Designing a nanobody against a DUF736 domain-containing protein

A tryptophan, with its broad indole ring, lies among tyrosines and charged side chains on the strands of the target, a DUF736 domain-containing protein from Alphaproteobacteria. The binder is a 125-residue nanobody. All structures and binding effects described here are predicted by computation, and none has been measured in a laboratory.

Target sequence: MPAIGYVTKQSSGGYKGQLKTLTIRVEIDIVPNAAKSAEAQPDFRVLTQGVEIGAGWTRTGETSGRDYVSLSLAAPEFGPRRLYANLGRAAGQDDDETFALIWNPVD

Starting nanobody: EVQLVESGGGLVQPGGSLRLSCAASGFTSDSYPIAWFRQAPGKEREGVSGIKRSSGRTYYADSVKGRFTISSDNAKNTVYLQMNSLRPEDTAVYYCARDAFPDAIGLKAGPYDYWGKGTLVTVSS

In silico complex, binder last:
């Protein structure tokens, strides 16, 4: 599964970095959802340049038992369907503060 | 194309039972969890039950444990929700949905990449 960006964990509990595809290079912020008041609401909001483009959820992997963040992103640049990615380690990552956005292209 | 089609909703008295079906098409992988959600009028959609068909692992919201049972028939690519001891607060539109990621545990509001159109369950005397 290809990486479509890289982010670094922040002391706030969020993540900051870049979305980076063949045609897109933008800063992104994955911020804790401080306004969350119900379980159905996402754990994170995803913004670029102050514009909300998505949401995130903390999930637990069945095989690993570890928590990870899953993202759902929507913008006109992605077409009519949402883009889904997990924050995870990519090949060659040594830093436990740095995460790849790993795209899930499965229909 | 991936499609999920719910059926089996209806009107039932408190204490009664219904069985919902979620017929899946356009994918045969049993590694993607299928979950049931429900949404009552004016309320947030909430997770009810989920199953990872490849492992047989099941999950239930606390409010339905002991009353609802999720199961699957993988040959028919169909997931079932048996609802017993129904209460008025179970009244909602019930949706089935596919988890966007195959390695997931539990019930979360997202991301789910495919949703059915829903089937109405009304529990009323």
């Amino acid at each position: 599964m290809p990486a479509i960006g890289y982010v670094t964990k922040q002391s706030s509990g969020g993540y900051k970095g870049q979305l980076k595809t063949l045609t897109i290079r933008v800063e992104i912020d994955i911020v804790p959802n401080a306004a969350k008041s119900a379980e159905a609401q996402p754990d994170f909001r995803v913004l670029t340049q102050g514009v909300e483009i998505g949401a995130g959820w903390t999930r637990t992997g069945e095989t690993s038992g570890r928590d990870y963040v899953s993202l759902s992103l929507a913008a006109p640049e992605f077409g009519p369907r949402r883009l889904y990615a997990n924050l995870g380690r990519a090949a060659g990552q040594d830093d436990d503060e740095t995460f790849a956005l790993i795209w899930n292209p499965v229909d | 194309e991936v499609q999920l089609v719910e059926s089996g909703g209806g009107l039932v008295q408190p204490g009664g039972s219904l069985r919902l079906s979620c017929a899946a098409s356009g994918f045969t992988s049993d590694s993607y969890p299928i979950a049931w959600f429900r949404q009552a009028p004016g309320k947030e959609r909430e997770g009810v039950s989920g199953i990872k068909r490849s492992s047989g692992r099941t999950y239930y919201a606390d409010s339905v444990k002991g009353r609802f049972t999720i199961s699957s028939d993988n040959a028919k690519n169909t997931v079932y929700l048996q609802m017993n001891s129904l209460r008025p607060e179970d009244t909602a539109v019930y949706y089935c949905a596919r988890d966007a990621f195959p390695d997931a545990i539990g019930l979360k509001a997202g991301p789910y990449d495919y949703w059915g159109k829903g089937t109405l369950v009304t529990v009323s005397s």

Numbering runs sequentially along each chain rather than following an antibody scheme. Each round makes swaps in the template, the best design so far. Residues belong to the binder unless identified as the target's.

1. Swapping Y32L in CDR1 and A100H, D103F and D113V in CDR3 lowers predicted affinity. Two carboxylates give way to hydrophobic groups, but neither design can be placed reliably on the target, so no contacts explain the difference. The starting design remains the template.

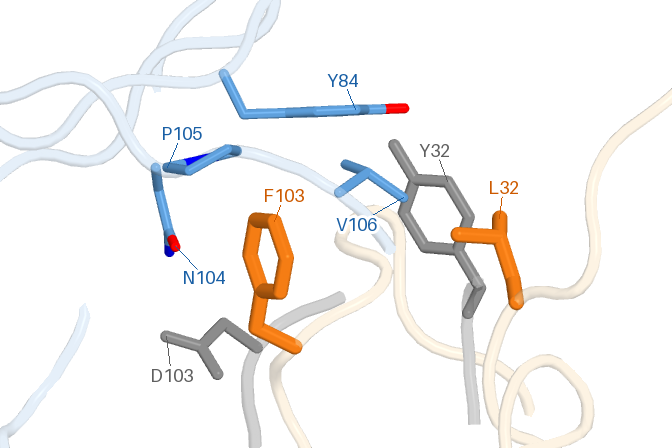
D103F and Y32L near target Y84, N104, P105 and V106, with the old binder overlaid on the new pose, old side chains gray, new ones orange and target residues blue. Each close-up shows one of several predicted models, with close polar atoms joined by dashes; the text goes by what most predictions agree on, which may be fewer bonds.

2. With F101D and K108A in CDR3, predicted affinity rises sharply. A well-defined complex emerges, in which D101 hydrogen-bonds to target Y68, S70 and N86, and A108 rests against target R59. A carboxylate can accept hydrogen bonds where phenylalanine cannot, and removing lysine may ease repulsion from the arginine. Their separate contributions are unknown, and both swaps enter the template.

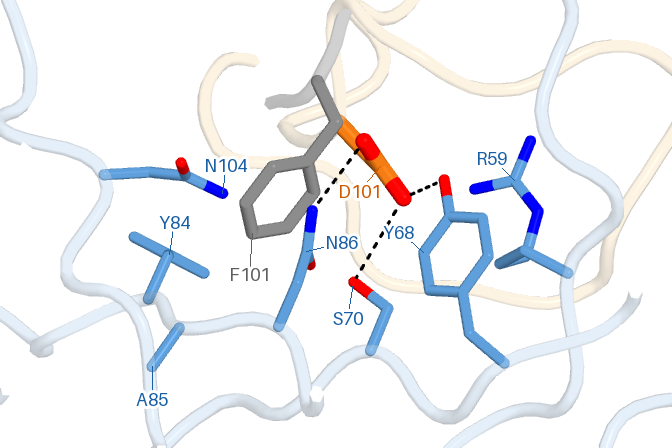
F101D beside target R59, Y68, S70 and N86.

3. The CDR3 swaps D101N, P102F, A104G and G110R send predicted affinity steeply down. In the template, D101 holds its polar network, A104 touches target R59, and the G110 backbone hydrogen-bonds to that arginine. The variant has no dependable placement. Neutralizing D101 or adding positive charge near target R59 could each be responsible.

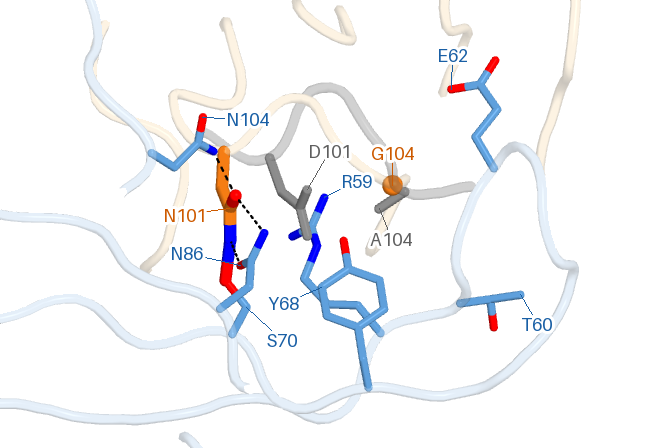
D101N and A104G with target R59, Y68, S70 and N86.

4. Pairing G110I with D113E in CDR3 produces a large fall in predicted affinity. The template's G110 bonds to target R59 and its D113 lies against target Y84, whereas the variant's position is uncertain. Branched isoleucine may resist a backbone shape that glycine adopts easily, although the longer acid could also interfere.

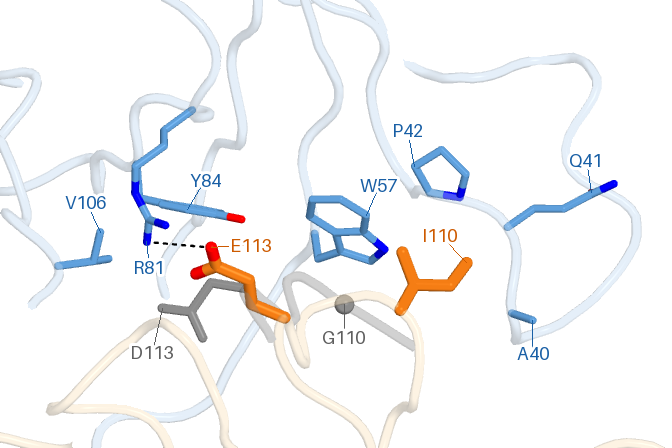
G110I and D113E near target A40, W57, Y84 and V106.

5. After K52N in CDR2 and P111F in CDR3, predicted affinity drops heavily, and no clear binding mode remains. Asparagine cannot reproduce the salt bridge from K52 to target E62. Phenylalanine may also be too large for the spot where P111 nestles against target W57, S70 and Y84.

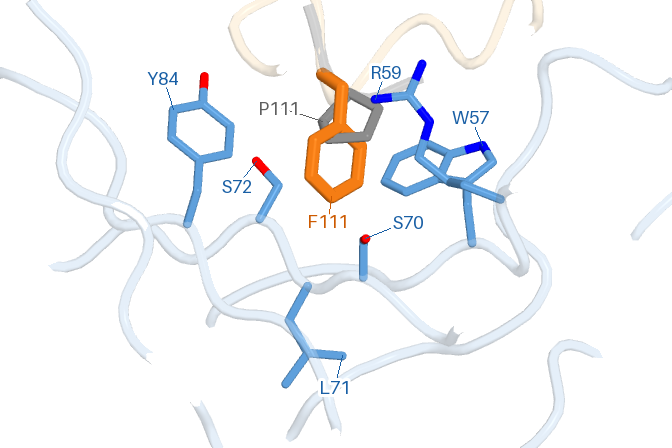
P111F among target W57, S70 and Y84.

6. Y32N in CDR1 and A104L in CDR3 together cut predicted affinity greatly. Y32 grazes target P105 and D107, while N32 finds no lasting partner. L104 still touches target R59, but hydrogen bonds disappear elsewhere: from S55 and the D103 backbone to target E62, and from D101 to target S70. The larger leucine may displace the loop, though its effect is not isolated.

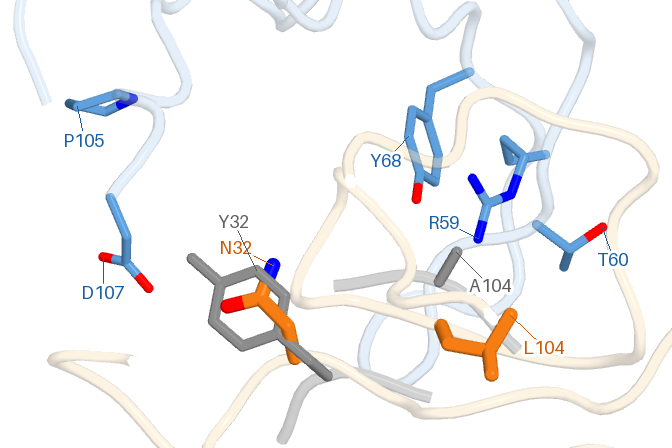
A104L and Y32N with target R59, Y68, P105 and D107.

7. R98H, alone at the base of CDR3, raises predicted affinity and joins the template. The arginine only brushes target V106 and D107, and the histidine makes no persistent target contact. Elsewhere, T28 gains hydrogen bonds to target D107 and Y32 settles against target V106, while I105 loses its packing against target T60. The benefit therefore seems indirect: a shorter side chain may let CDR1 approach the end of the target chain.

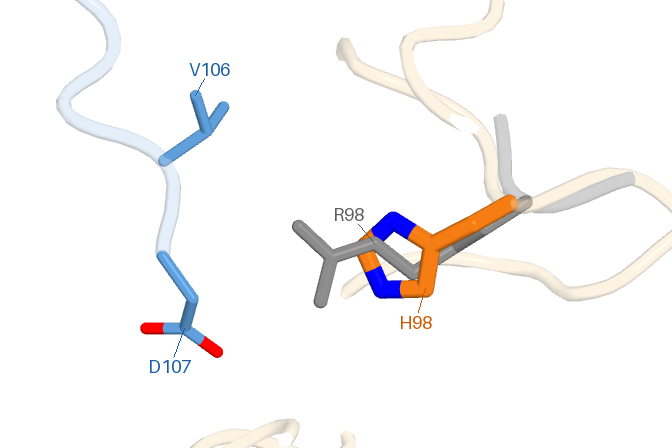
R98H beside target V106 and D107.

8. The single CDR3 swap P111Y makes predicted affinity plunge. Proline fits against target W57, S70 and Y84, but the tyrosine variant cannot be positioned with confidence. Together with round 5, this suggests that aromatic neighbors do not necessarily call for an aromatic partner. Proline's compact ring and constrained backbone probably suit the space better.

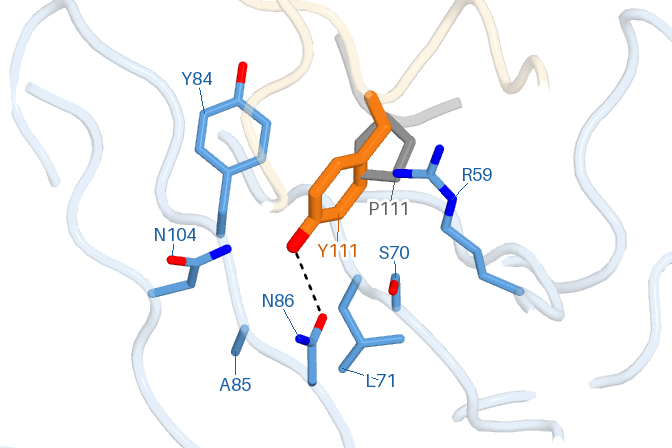
P111Y near target R59, S70, Y84 and N86.

9. Combining F27Y in CDR1 with D101A, P102F and A104I in CDR3 leaves predicted affinity far lower and the complex unresolved. Beforehand, F27 skims target D107, P102 meets target N104, and A104 contacts target R59 and Y68. Alanine cannot supply the side-chain hydrogen bonds of D101, and added bulk at 102 and 104 may compound the loss.

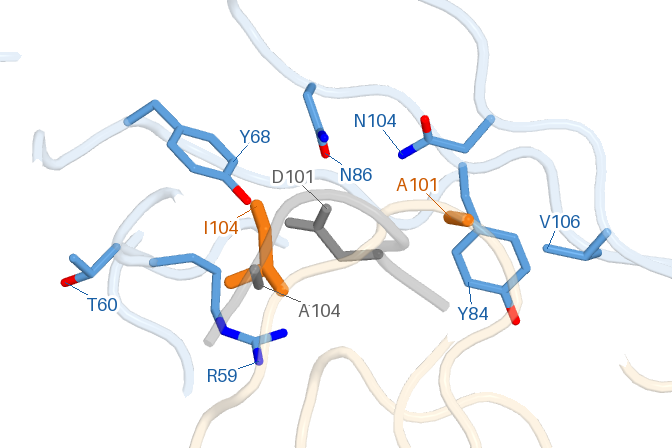
D101A and A104I, overlaid on the earlier pose, with target R59, Y68 and N86.

10. When R57S in CDR2 accompanies G110Y in CDR3, predicted affinity falls a long way. Binder R57 forms a salt bridge with target E62 and hydrogen-bonds to its backbone, a role that short, neutral serine cannot fill. Tyrosine at 110 may also crowd target R59. Without a trustworthy model of the variant complex, both explanations stay tentative.

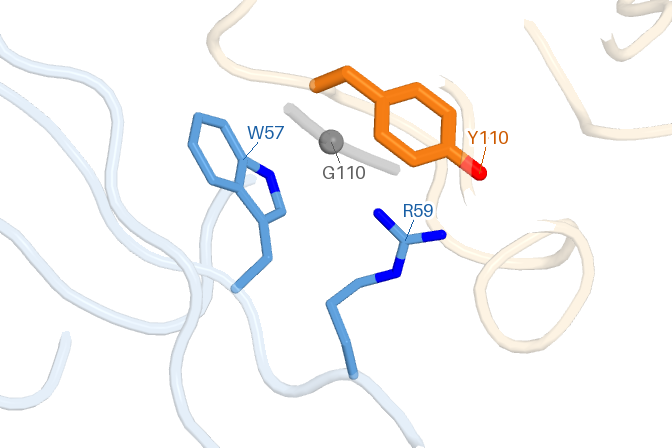
G110Y, overlaid on the earlier pose, beside target W57 and R59.

11. With F27N in CDR1 and G106D, A109M and Y114Q in CDR3, predicted affinity rises. Where G106 offers a backbone hydrogen bond to target R59, D106 forms a salt bridge with it and bonds to the backbone of target T60. N27 sits more firmly against target D107 than F27 does, M109 keeps alanine's contact with target A40, and framework E44 gains a bond to that residue's backbone. In exchange, positions 28 and 114 lose their hydrogen bonds to target D107. The new charge pair plausibly helps, but no swap is tested alone, and all four pass into the template.

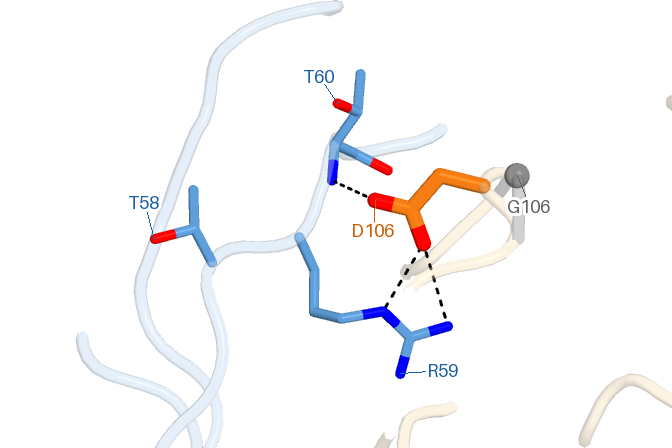
G106D alongside target T58, R59 and T60.

12. K52R in CDR2, joined by D101M, A104Q and G110V in CDR3, brings a severe fall in predicted affinity and leaves no credible placement. Arginine preserves the charge that pairs K52 with target E62, so the CDR3 changes seem likelier causes. Methionine removes the carboxylate facing target Y68, S70 and N86, while glutamine and valine enlarge small residues beside target R59.

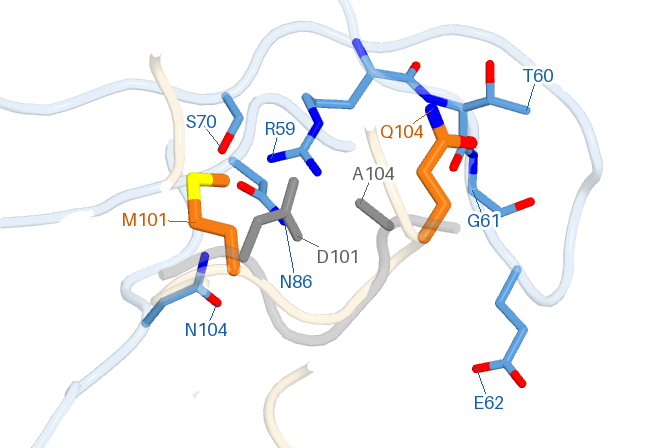
D101M and A104Q, overlaid on the earlier pose, near target R59, S70 and N86.

13. Y32V in CDR1 is enough to lower predicted affinity sharply. In this template, the tyrosine hydrogen-bonds to the backbone of target P105 and leans on target V106, whereas valine keeps no regular contact. Tyrosine's reach and hydroxyl probably both matter, and the leucine and asparagine tried earlier also lack that combination.

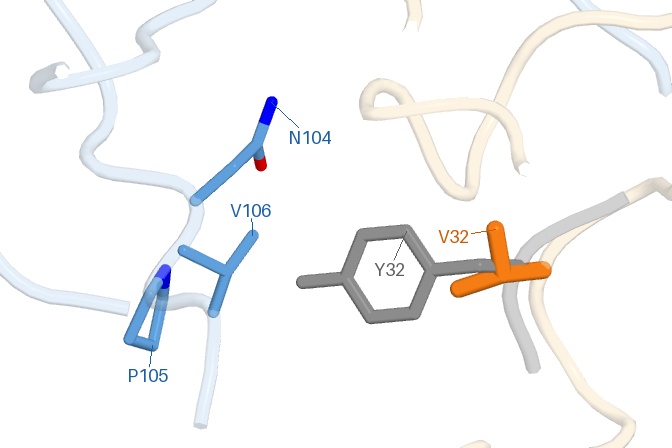
Y32V beside target N104, P105 and V106.

14. On making D103S in CDR3, predicted affinity falls steeply and the binding mode becomes uncertain. D103 pairs backbone to backbone with target E62 and also hydrogen-bonds to target N86. Serine could in principle keep the backbone pairing, so the loss suggests that aspartate's length or charge helps hold the loop in place.

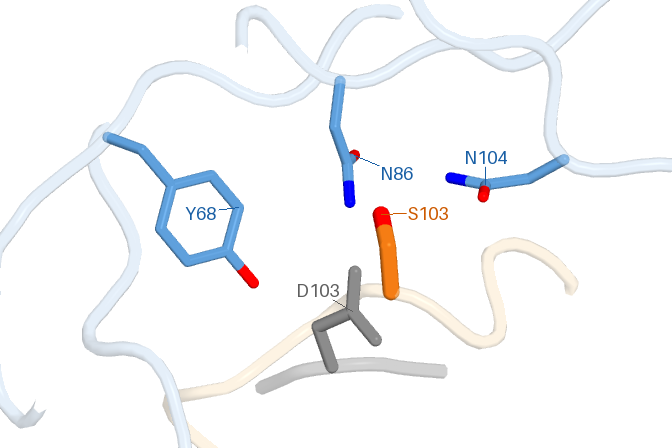
D103S, overlaid on the earlier pose, with target Y68, N86 and N104.

15. Changing CDR3 by I105E, M109W, G110Y and P111L greatly reduces predicted affinity, and the variant finds no settled position. I105 pairs with the backbone of target T60 and lies against target E62, where a glutamate could be repelled. The other swaps add bulk to a stretch that already meets target A40, W57, R59, S70 and Y84. These effects cannot be separated.

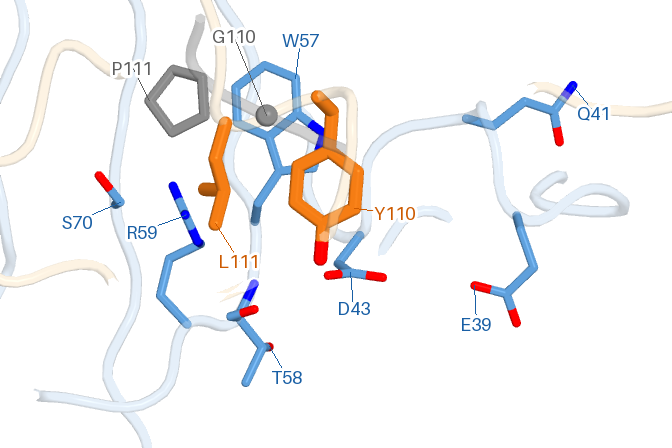
P111L and G110Y, overlaid on the earlier pose, near target W57, R59 and S70.

16. With A104V in CDR3, predicted affinity falls far below the template's. Alanine touches target R59 while its backbone hydrogen-bonds to target Y68, and the valine variant yields no reliable complex. There is probably little room here, which agrees with the rounds containing leucine, isoleucine or glutamine. Glycine, also tried only in combination, may instead sacrifice packing and rigidity.

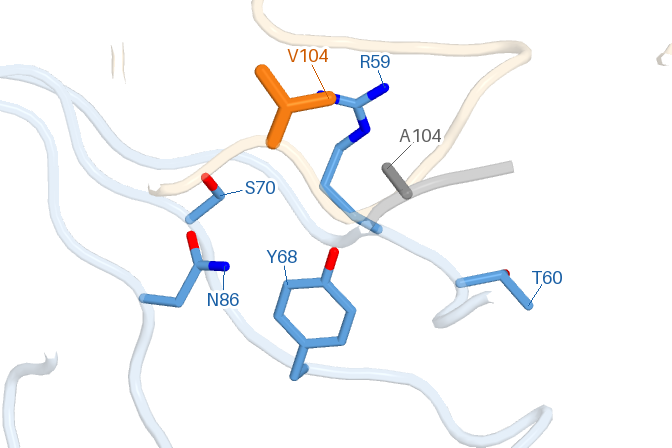
A104V, overlaid on the earlier pose, among target R59, T60 and Y68.

The best design overall comes from round 11. It carries F27N, R98H, F101D, G106D, K108A, A109M and Y114Q, with a confidently modelled interface and predicted affinity far above that of the start.

Final nanobody: EVQLVESGGGLVQPGGSLRLSCAASGNTSDSYPIAWFRQAPGKEREGVSGIKRSSGRTYYADSVKGRFTISSDNAKNTVYLQMNSLRPEDTAVYYCAHDADPDAIDLAMGPYDQWGKGTLVTVSS

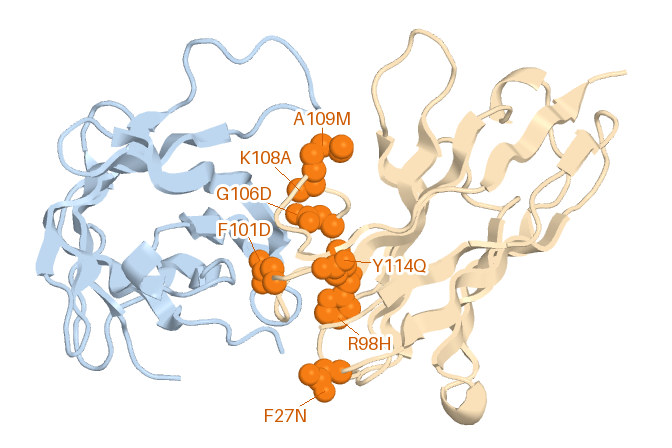
The whole final complex, with the target pale blue, the binder pale orange and side chains that differ from the start as orange spheres.

Against this target, the predictions favor a CDR3 that combines short acids with compact side chains. D101 faces target Y68, S70 and N86, D103 also reaches target N86, and D99 and D106 pair with target R59. The backbones of D103 and I105 fasten the loop to target E62 and T60. Around this core, Y32 holds target P105 and V106, and K52 complements target E62.

Single swaps give the clearest support for tyrosine at 32, histidine over arginine at 98, aspartate at 103, alanine at 104 and proline at 111. The case for D101, D106, A108, G110 and the positive charges in CDR2 rests on contacts and combined swaps. The predictions argue against adding bulk at 104, 110 or 111, shortening Y32, or removing the acids at 101 and 103.